The target is a DUF5063 domain-containing protein from Bacteroidota, or possibly just one domain of it. Its binding site is mostly helical, mixing greasy side chains with charged ones, and a loop near the N-terminus runs alongside.

Target sequence: MSNTDENLTLSKSVLEMITVAHEFCLFMEKIDSYSQEDILNYFQKIIPLLYLKGSLLPDIKVADDSYMERYVTAETWEIIFNELRNKLKPLDNYWVLEFSDDTEATKANIADNLTDVYQDLKDFIILYTKNTQTARENAILECKIQFETHWGIRLLNAVKAIHQIKYNKQK

The starting design is a 64-residue minibinder: MLSIFKFFEVVDDMDDEDELLELLAEVKKKLDSSDNDDDEEFKLEIIIIYIKEQLEKKKKKKKQ

Predicted complex (target, then binder):
Amino acid sequence: MSNTDENLTLSKSVLEMITVAHEFCLFMEKIDSYSQEDILNYFQKIIPLLYLKGSLLPDIKVADDSYMERYVTAETWEIIFNELRNKLKPLDNYWVLEFSDDTEATKANIADNLTDVYQDLKDFIILYTKNTQTARENAILECKIQFETHWGIRLLNAVKAIHQIKYNKQK
Amino acid sequence: MLSIFKFFEVVDDMDDEDELLELLAEVKKKLDSSDNDDDEEFKLEIIIIYIKEQLEKKKKKKKQ
Repeated sequence: MSNTDENLTLSKSVLEMITVAHEFCLFMEKIDSYSQEDILNYFQKIIPLLYLKGSLLPDIKVADDSYMERYVTAETWEIIFNELRNKLKPLDNYWVLEFSDDTEATKANIADNLTDVYQDLKDFIILYTKNTQTARENAILECKIQFETHWGIRLLNAVKAIHQIKYNKQK
Repeated sequence: MLSIFKFFEVVDDMDDEDELLELLAEVKKKLDSSDNDDDEEFKLEIIIIYIKEQLEKKKKKKKQ
């Protein structure tokens, strides 16, 4: 019985994750070219797929964990956010107009959540594609940690809001 | 998005190392043709990685 030594950083689950992440990030970067209806239809489909692929990321042993880089700046984040928000208004402010509770309603918009996802996934793509074993190991580890603590739940927030817009107004 | 997942399944079903080598050469030629947009280039590079990984698995099997 022989287990071929598989490099998990090049595994099918990782290659599928980065491919879907790349497609999502490219769509976000070109958001102005799409109609609001096309945007909502796309997100409805890609968000569950991103969540599934994120949940399948392997546990990676990192030989050198001192390698940490962030790439998406606050300025880039705001550009992506404002372009998406402009395409989604007034729909992305639905909760704020319906609530008087000032602590939770202001953080539930679709554009905020998906731009946070974009930031995490774009950083993942840039680091992974530096094409060293160390960079790939750290990119996957960080992407998986952020799935568990940051971008995973933000996908769910966004798709819940999109579902309610399309099928059931939230009251 | 569906096409790349289908492509991985096609590669998984290729048992013949010569077929994989021919496919790898075709994908590399498409990448080198230089008229791909950024999305196509990225997907071709991912496909190349996957074919090479499958070839490595078959080579290790033959050395056994």

Its first and third helices face the target's stretch from Lys12 to Leu26. All structures and binding effects here are model predictions, and experiments might disagree. Each mutant alters the binder and is compared with the parent sequence, the best design so far.

## Mutant 1

What do M1G and F8V do? Binder Met1 rests on target Glu23, and binder Phe8 on target Lys12, Leu15 and Glu16.

Result: The mutant comes out behind in the prediction. The binder shifts, Gly1 makes no lasting contact, and Val8 only grazes target Leu15. Lost packing is a likely cause, though either mutation could be responsible.

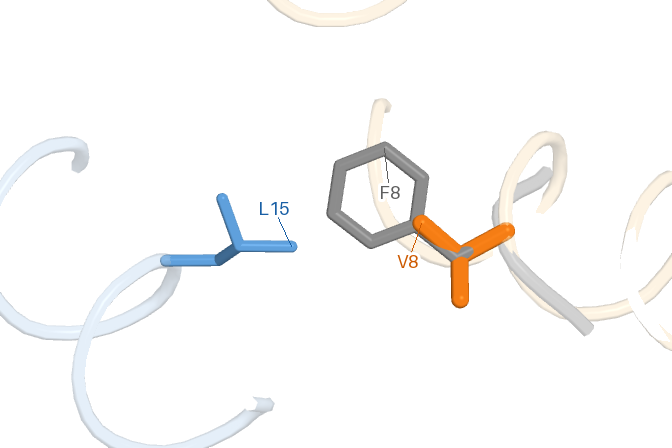
F8V near target Leu15, with the old binder laid onto the new pose (old side chain gray, new orange, target residues blue). These views use one predicted model apiece and draw its polar contacts as dashes; the text follows the consensus of the predictions, so the two can differ.

## Mutant 2

How do F5S and F8E fare? Binder Phe5 lies against target Glu16, Val20, Leu49 and Lys53, while Phe8 covers the neighboring Leu15 patch.

Result: A far weaker binder is expected, and no reliable pose emerges. Polar side chains probably cannot replace rings that cover leucines and the carbon stems of charged residues.

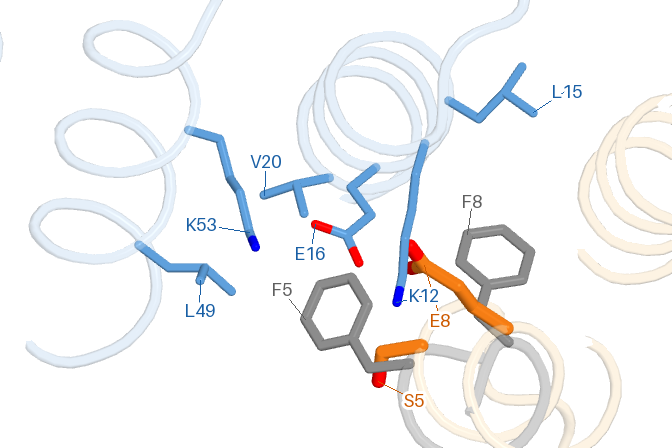
F5S and F8E laid onto the earlier pose, with target Lys12, Leu15, Glu16, Val20, Leu49 and Lys53.

## Mutant 3

What about F42Y with K60V? Binder Phe42 nestles against target Ile18, His22 and Thr129; binder Lys60 brushes target Thr4 and Asp5.

Result: The pair is predicted to weaken binding. Tyr42 keeps target Ile18 and His22 but loses Thr129, and Val60 has no steady partner. The added hydroxyl may fit poorly, though its effect is not isolated.

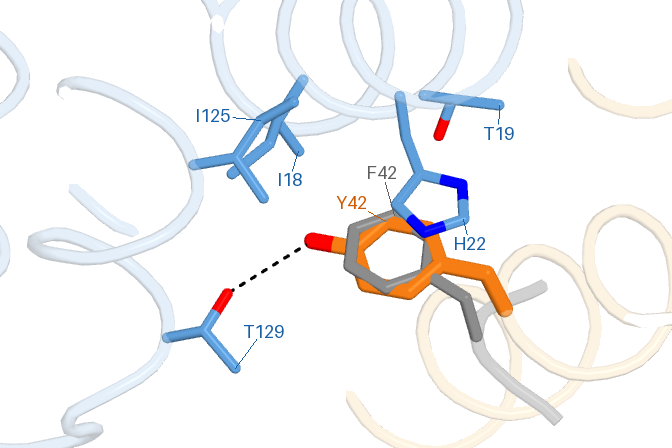
F42Y among target Ile18, Thr19, His22, Ile125 and Thr129.

## Mutant 4

What if F42Y comes with F8Q? The original rings sit against target Ile18 and Leu15, respectively.

Result: This mutant falls far behind in the prediction, with no trustworthy pose. Its larger setback than mutant 3 suggests that polar glutamine is a poor substitute for Phe8.

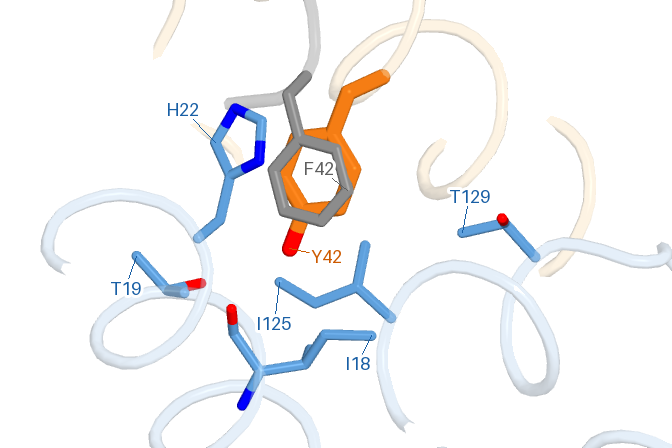
F42Y with target Ile18, His22 and Thr129.

## Mutant 5

How does the complex respond to I46L and K57R? Binder Ile46 touches target Leu15, and binder Lys57 skims target Glu6.

Result: Predicted binding is essentially unchanged, so the parent sequence stays. Leu46 leans on target Ile18 and Thr19 instead, and Arg57 finds no regular partner. One greasy contact seems to substitute for another.

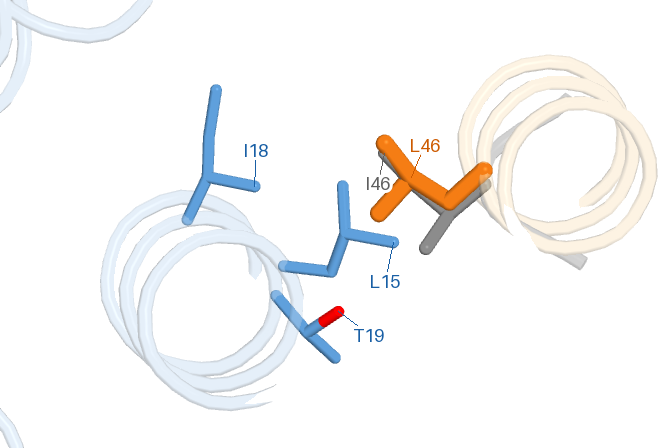
I46L beside target Leu15, Ile18 and Thr19.

## Mutant 6

What happens with M1K and I4L? Binder Met1 meets target Glu23, and binder Ile4 meets target Thr19.

Result: The mutations are predicted to destabilize the complex greatly. Lys1 has no stable contact. Leu4 still reaches target Thr19, though binder Lys43 no longer does. These modest changes do not explain so large a drop.

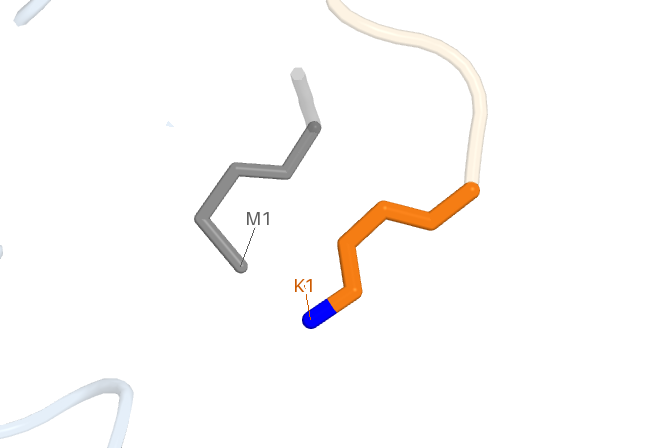
M1K, with the old binder laid onto the new pose and no target residue close enough to draw.

## Mutant 7

What do I49M and K61R change? Binder Ile49 sits on target Leu10 and Leu15, while binder Lys61 has no steady target contact.

Result: The mutant comes out ahead in the prediction and becomes the parent sequence. Met49 reaches target Tyr128, and binder Glu53 gains a hydrogen bond to the backbone of target Asn7. Arg61 stays unengaged, so methionine's flexible reach to an aromatic ring is a plausible but unisolated cause.

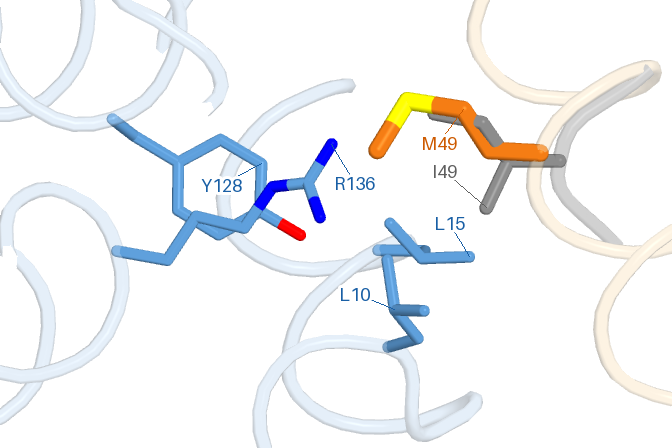
I49M with target Leu10, Leu15, Tyr128 and Arg136.

## Mutant 8

How do S3N and M49F compare? Binder Ser3 has no regular target partner, and Met49 rests on target Tyr128.

Result: Binding is predicted to weaken sharply. Asn3 remains unengaged, and Phe49 trades target Tyr128 for Leu10 and Leu15. A rigid ring may be unable to follow methionine's path.

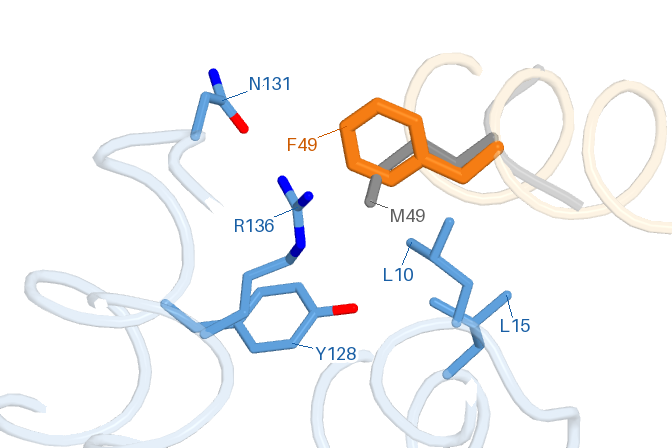
M49F with target Leu10, Leu15 and Tyr128.

## Mutant 9

What comes of F42V and K60R? Binder Phe42 spans target Ile18, His22 and Thr129, whereas Lys60 just grazes target Asp5.

Result: The mutant is expected to be a much weaker binder, and its pose is uncertain. Lysine to arginine is a mild, peripheral swap, so the likelier cause is valine being too short to fill the ring's space.

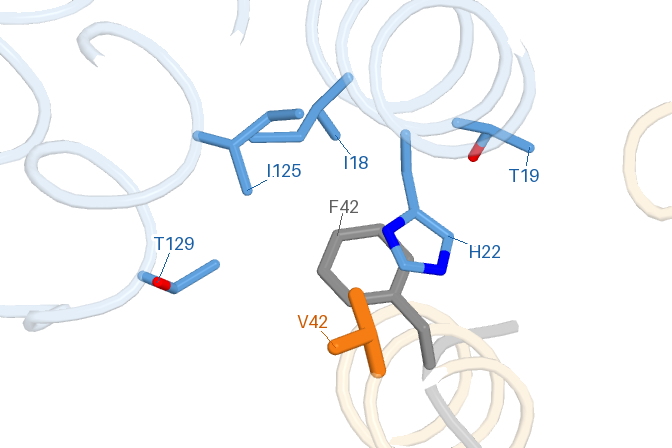
F42V among target Ile18, His22, Ile125 and Thr129.

## Mutant 10

What about M1R and D38E? In the current parent sequence, Met1 touches target Glu23 and Leu49, and Asp38 brushes target His22.

Result: Together they are predicted to stabilize the complex, and both carry forward. Glu38 lies on target Leu26, which binder Asp39 releases, and binder Phe5 loses target Val20. Arg1 makes no lasting contact. Glutamate's longer stem may help, but the credit cannot be divided.

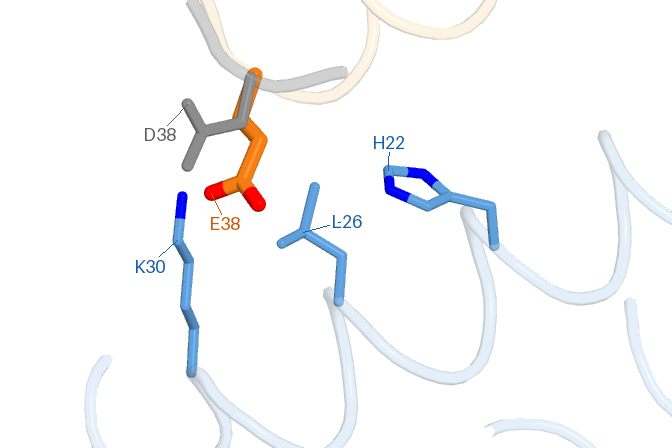
D38E near target His22, Leu26 and Lys30.

## Mutant 11

How do F5M and M49A fare? Binder Phe5 now contacts target Glu16, Leu49 and Lys53, and binder Met49 contacts target Tyr128.

Result: A weaker binder is expected. Met5 keeps only target Glu16, and Ala49 scarcely reaches target Leu10. Both cover less of the target, which probably accounts for the loss.

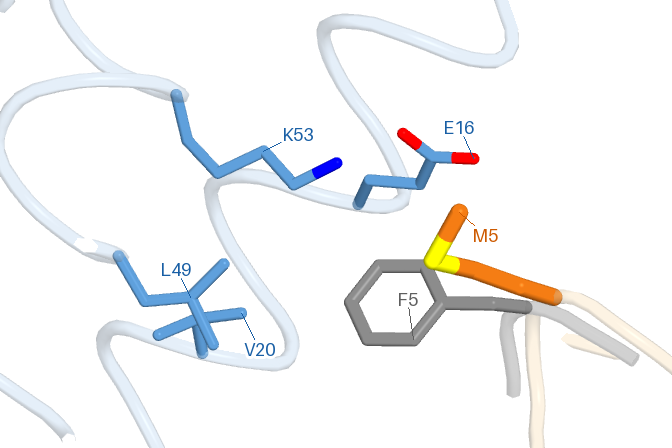
F5M with target Glu16, Val20, Leu49 and Lys53.

## Mutant 12

What does M49F do alongside E53D? Binder Met49 meets target Tyr128; binder Glu53 rests on target Leu10 and hydrogen-bonds to the target's Asn7 backbone.

Result: The prediction puts this mutant far behind. Phe49 again settles on target Leu10 and Leu15, while the shorter Asp53 loses the hydrogen bond and only skims Leu10. Either change could contribute.

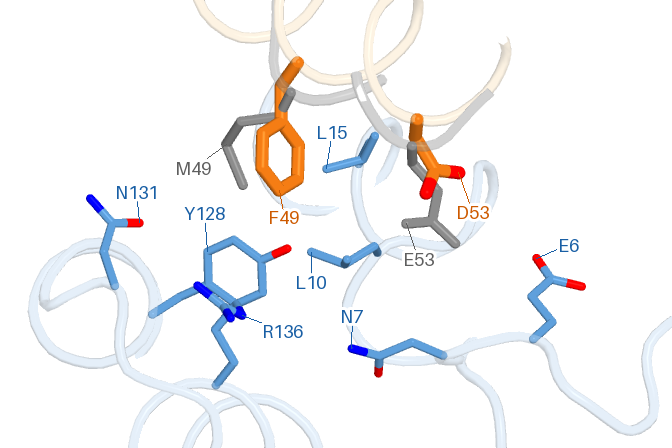
M49F and E53D with target Asn7, Leu10, Leu15 and Tyr128.

## Mutant 13

And E53D with V10K? Binder Glu53 holds target Asn7 and Leu10, while binder Val10 has no steady target contact.

Result: The prediction is about level, and the parent sequence is kept. Lys10 is unengaged. Asp53 retains target Leu10 without the hydrogen bond, and binder Lys57 forms a possibly compensating salt bridge with target Glu6. This points toward Phe49 as mutant 12's main problem.

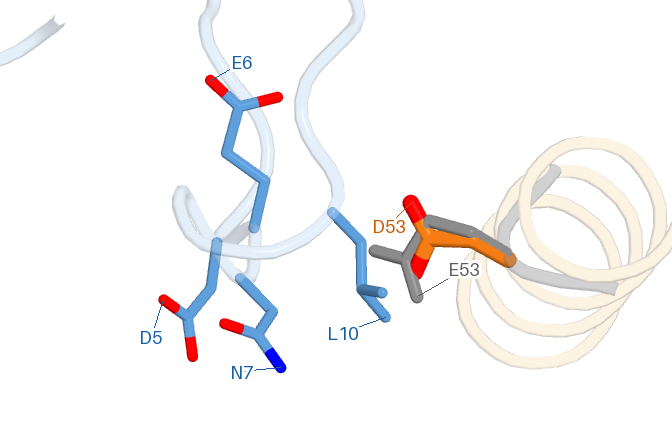
E53D beside target Asp5, Glu6, Asn7 and Leu10.

## Mutant 14

What happens when E40L joins M49F? Binder Glu40 has no regular target partner, and Met49 lies against target Tyr128.

Result: The pair is predicted to destabilize the complex severely. Neither new side chain makes a lasting target contact. Trading methionine's packing for an ill-fitting ring is again the likely cost.

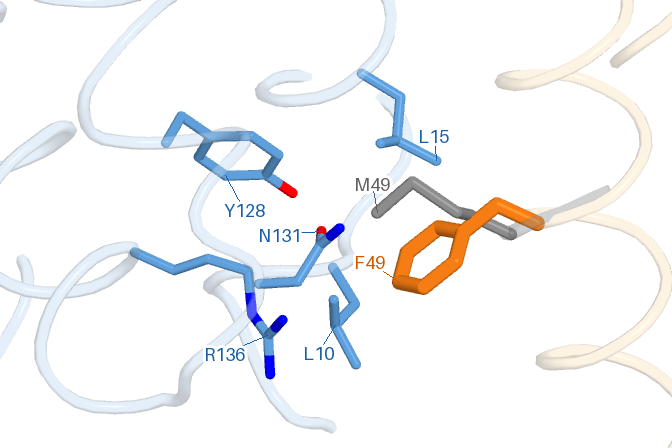
M49F near target Leu10, Tyr128 and Arg136.

## Mutant 15

How does M49F behave with I46V? Binder Met49 and Ile46 touch target Tyr128 and Leu15, respectively.

Result: A far weaker binder is predicted. Val46 keeps target Leu15, Phe49 finds no steady partner, and binder Phe42 swaps target Thr129 for Thr19. Large setbacks with such different companions implicate Phe49 itself.

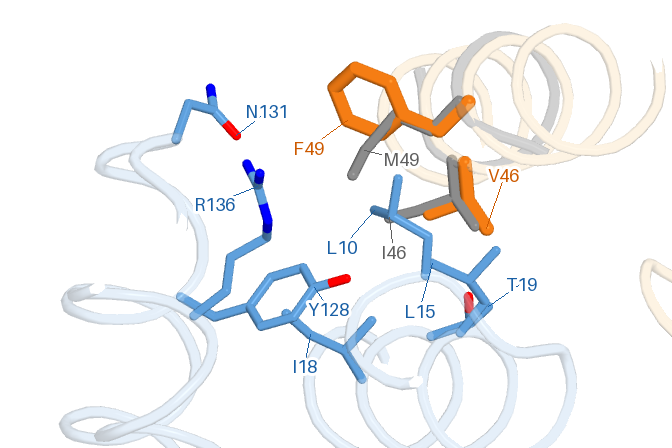
M49F and I46V with target Leu15, Ile18, Thr19 and Tyr128.

## Mutant 16

What do F5W and K57N do? Binder Phe5 lies on target Glu16, Leu49 and Lys53, and Lys57 lightly touches target Glu6.

Result: The mutant comes out behind in the prediction. Trp5 keeps the old contacts and adds target Val20, while Asn57 makes no lasting contact. The contacts alone do not explain the drop.

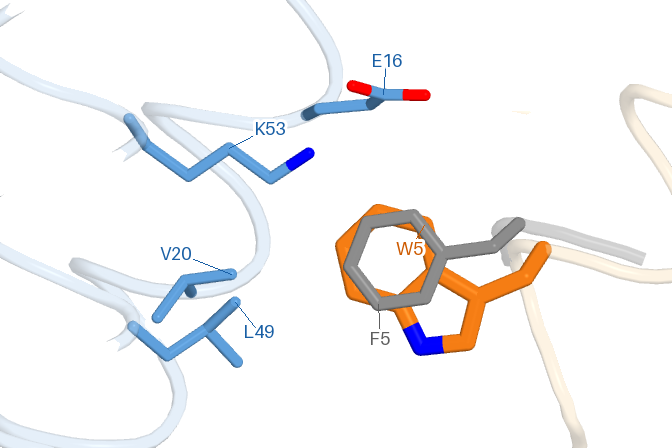
F5W with target Glu16, Val20, Leu49 and Lys53.

## What this target wants

The best design is mutant 10, carrying M1R, D38E, I49M and K61R. It comes out far ahead of the start in the prediction, with a confidently modelled interface.

Final sequence: RLSIFKFFEVVDDMDDEDELLELLAEVKKKLDSSDNDEDEEFKLEIIIMYIKEQLEKKKKRKKQ

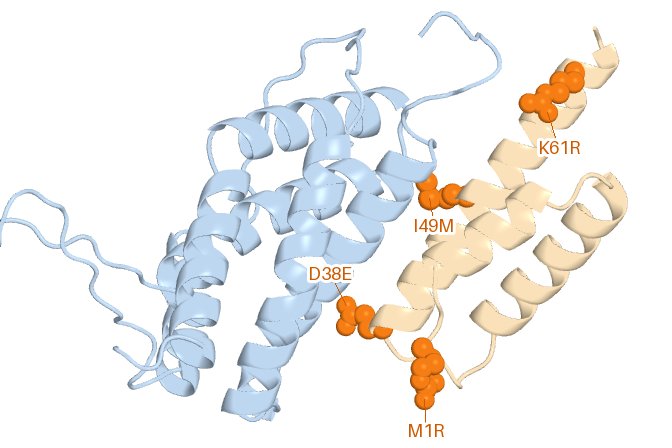
The final complex, target pale blue and binder pale orange, with side chains that differ from the start as orange spheres.

The predictions favor phenylalanine at binder positions 5, 8 and 42, covering the target patches around Leu49, Leu15 and Ile18, respectively. Between them, binder Ile4 rests on target Thr19, and binder Ile46 and Tyr50 on target Leu15; leucine appears tolerable at 46. Binder position 49 does best with flexible methionine reaching target Tyr128.

Around this core, the favored design places Glu38 on target Leu26 and pairs binder Asp12 and Lys43 with target Lys12 and Glu23. Binder Glu53 hydrogen-bonds to the target loop, though aspartate seems acceptable there.

Since mutations came in pairs, individual effects remain inferences. Still, the predictions argue against small or polar replacements for the core rings, against assuming that tyrosine or tryptophan will improve on them, and most consistently against phenylalanine at binder position 49.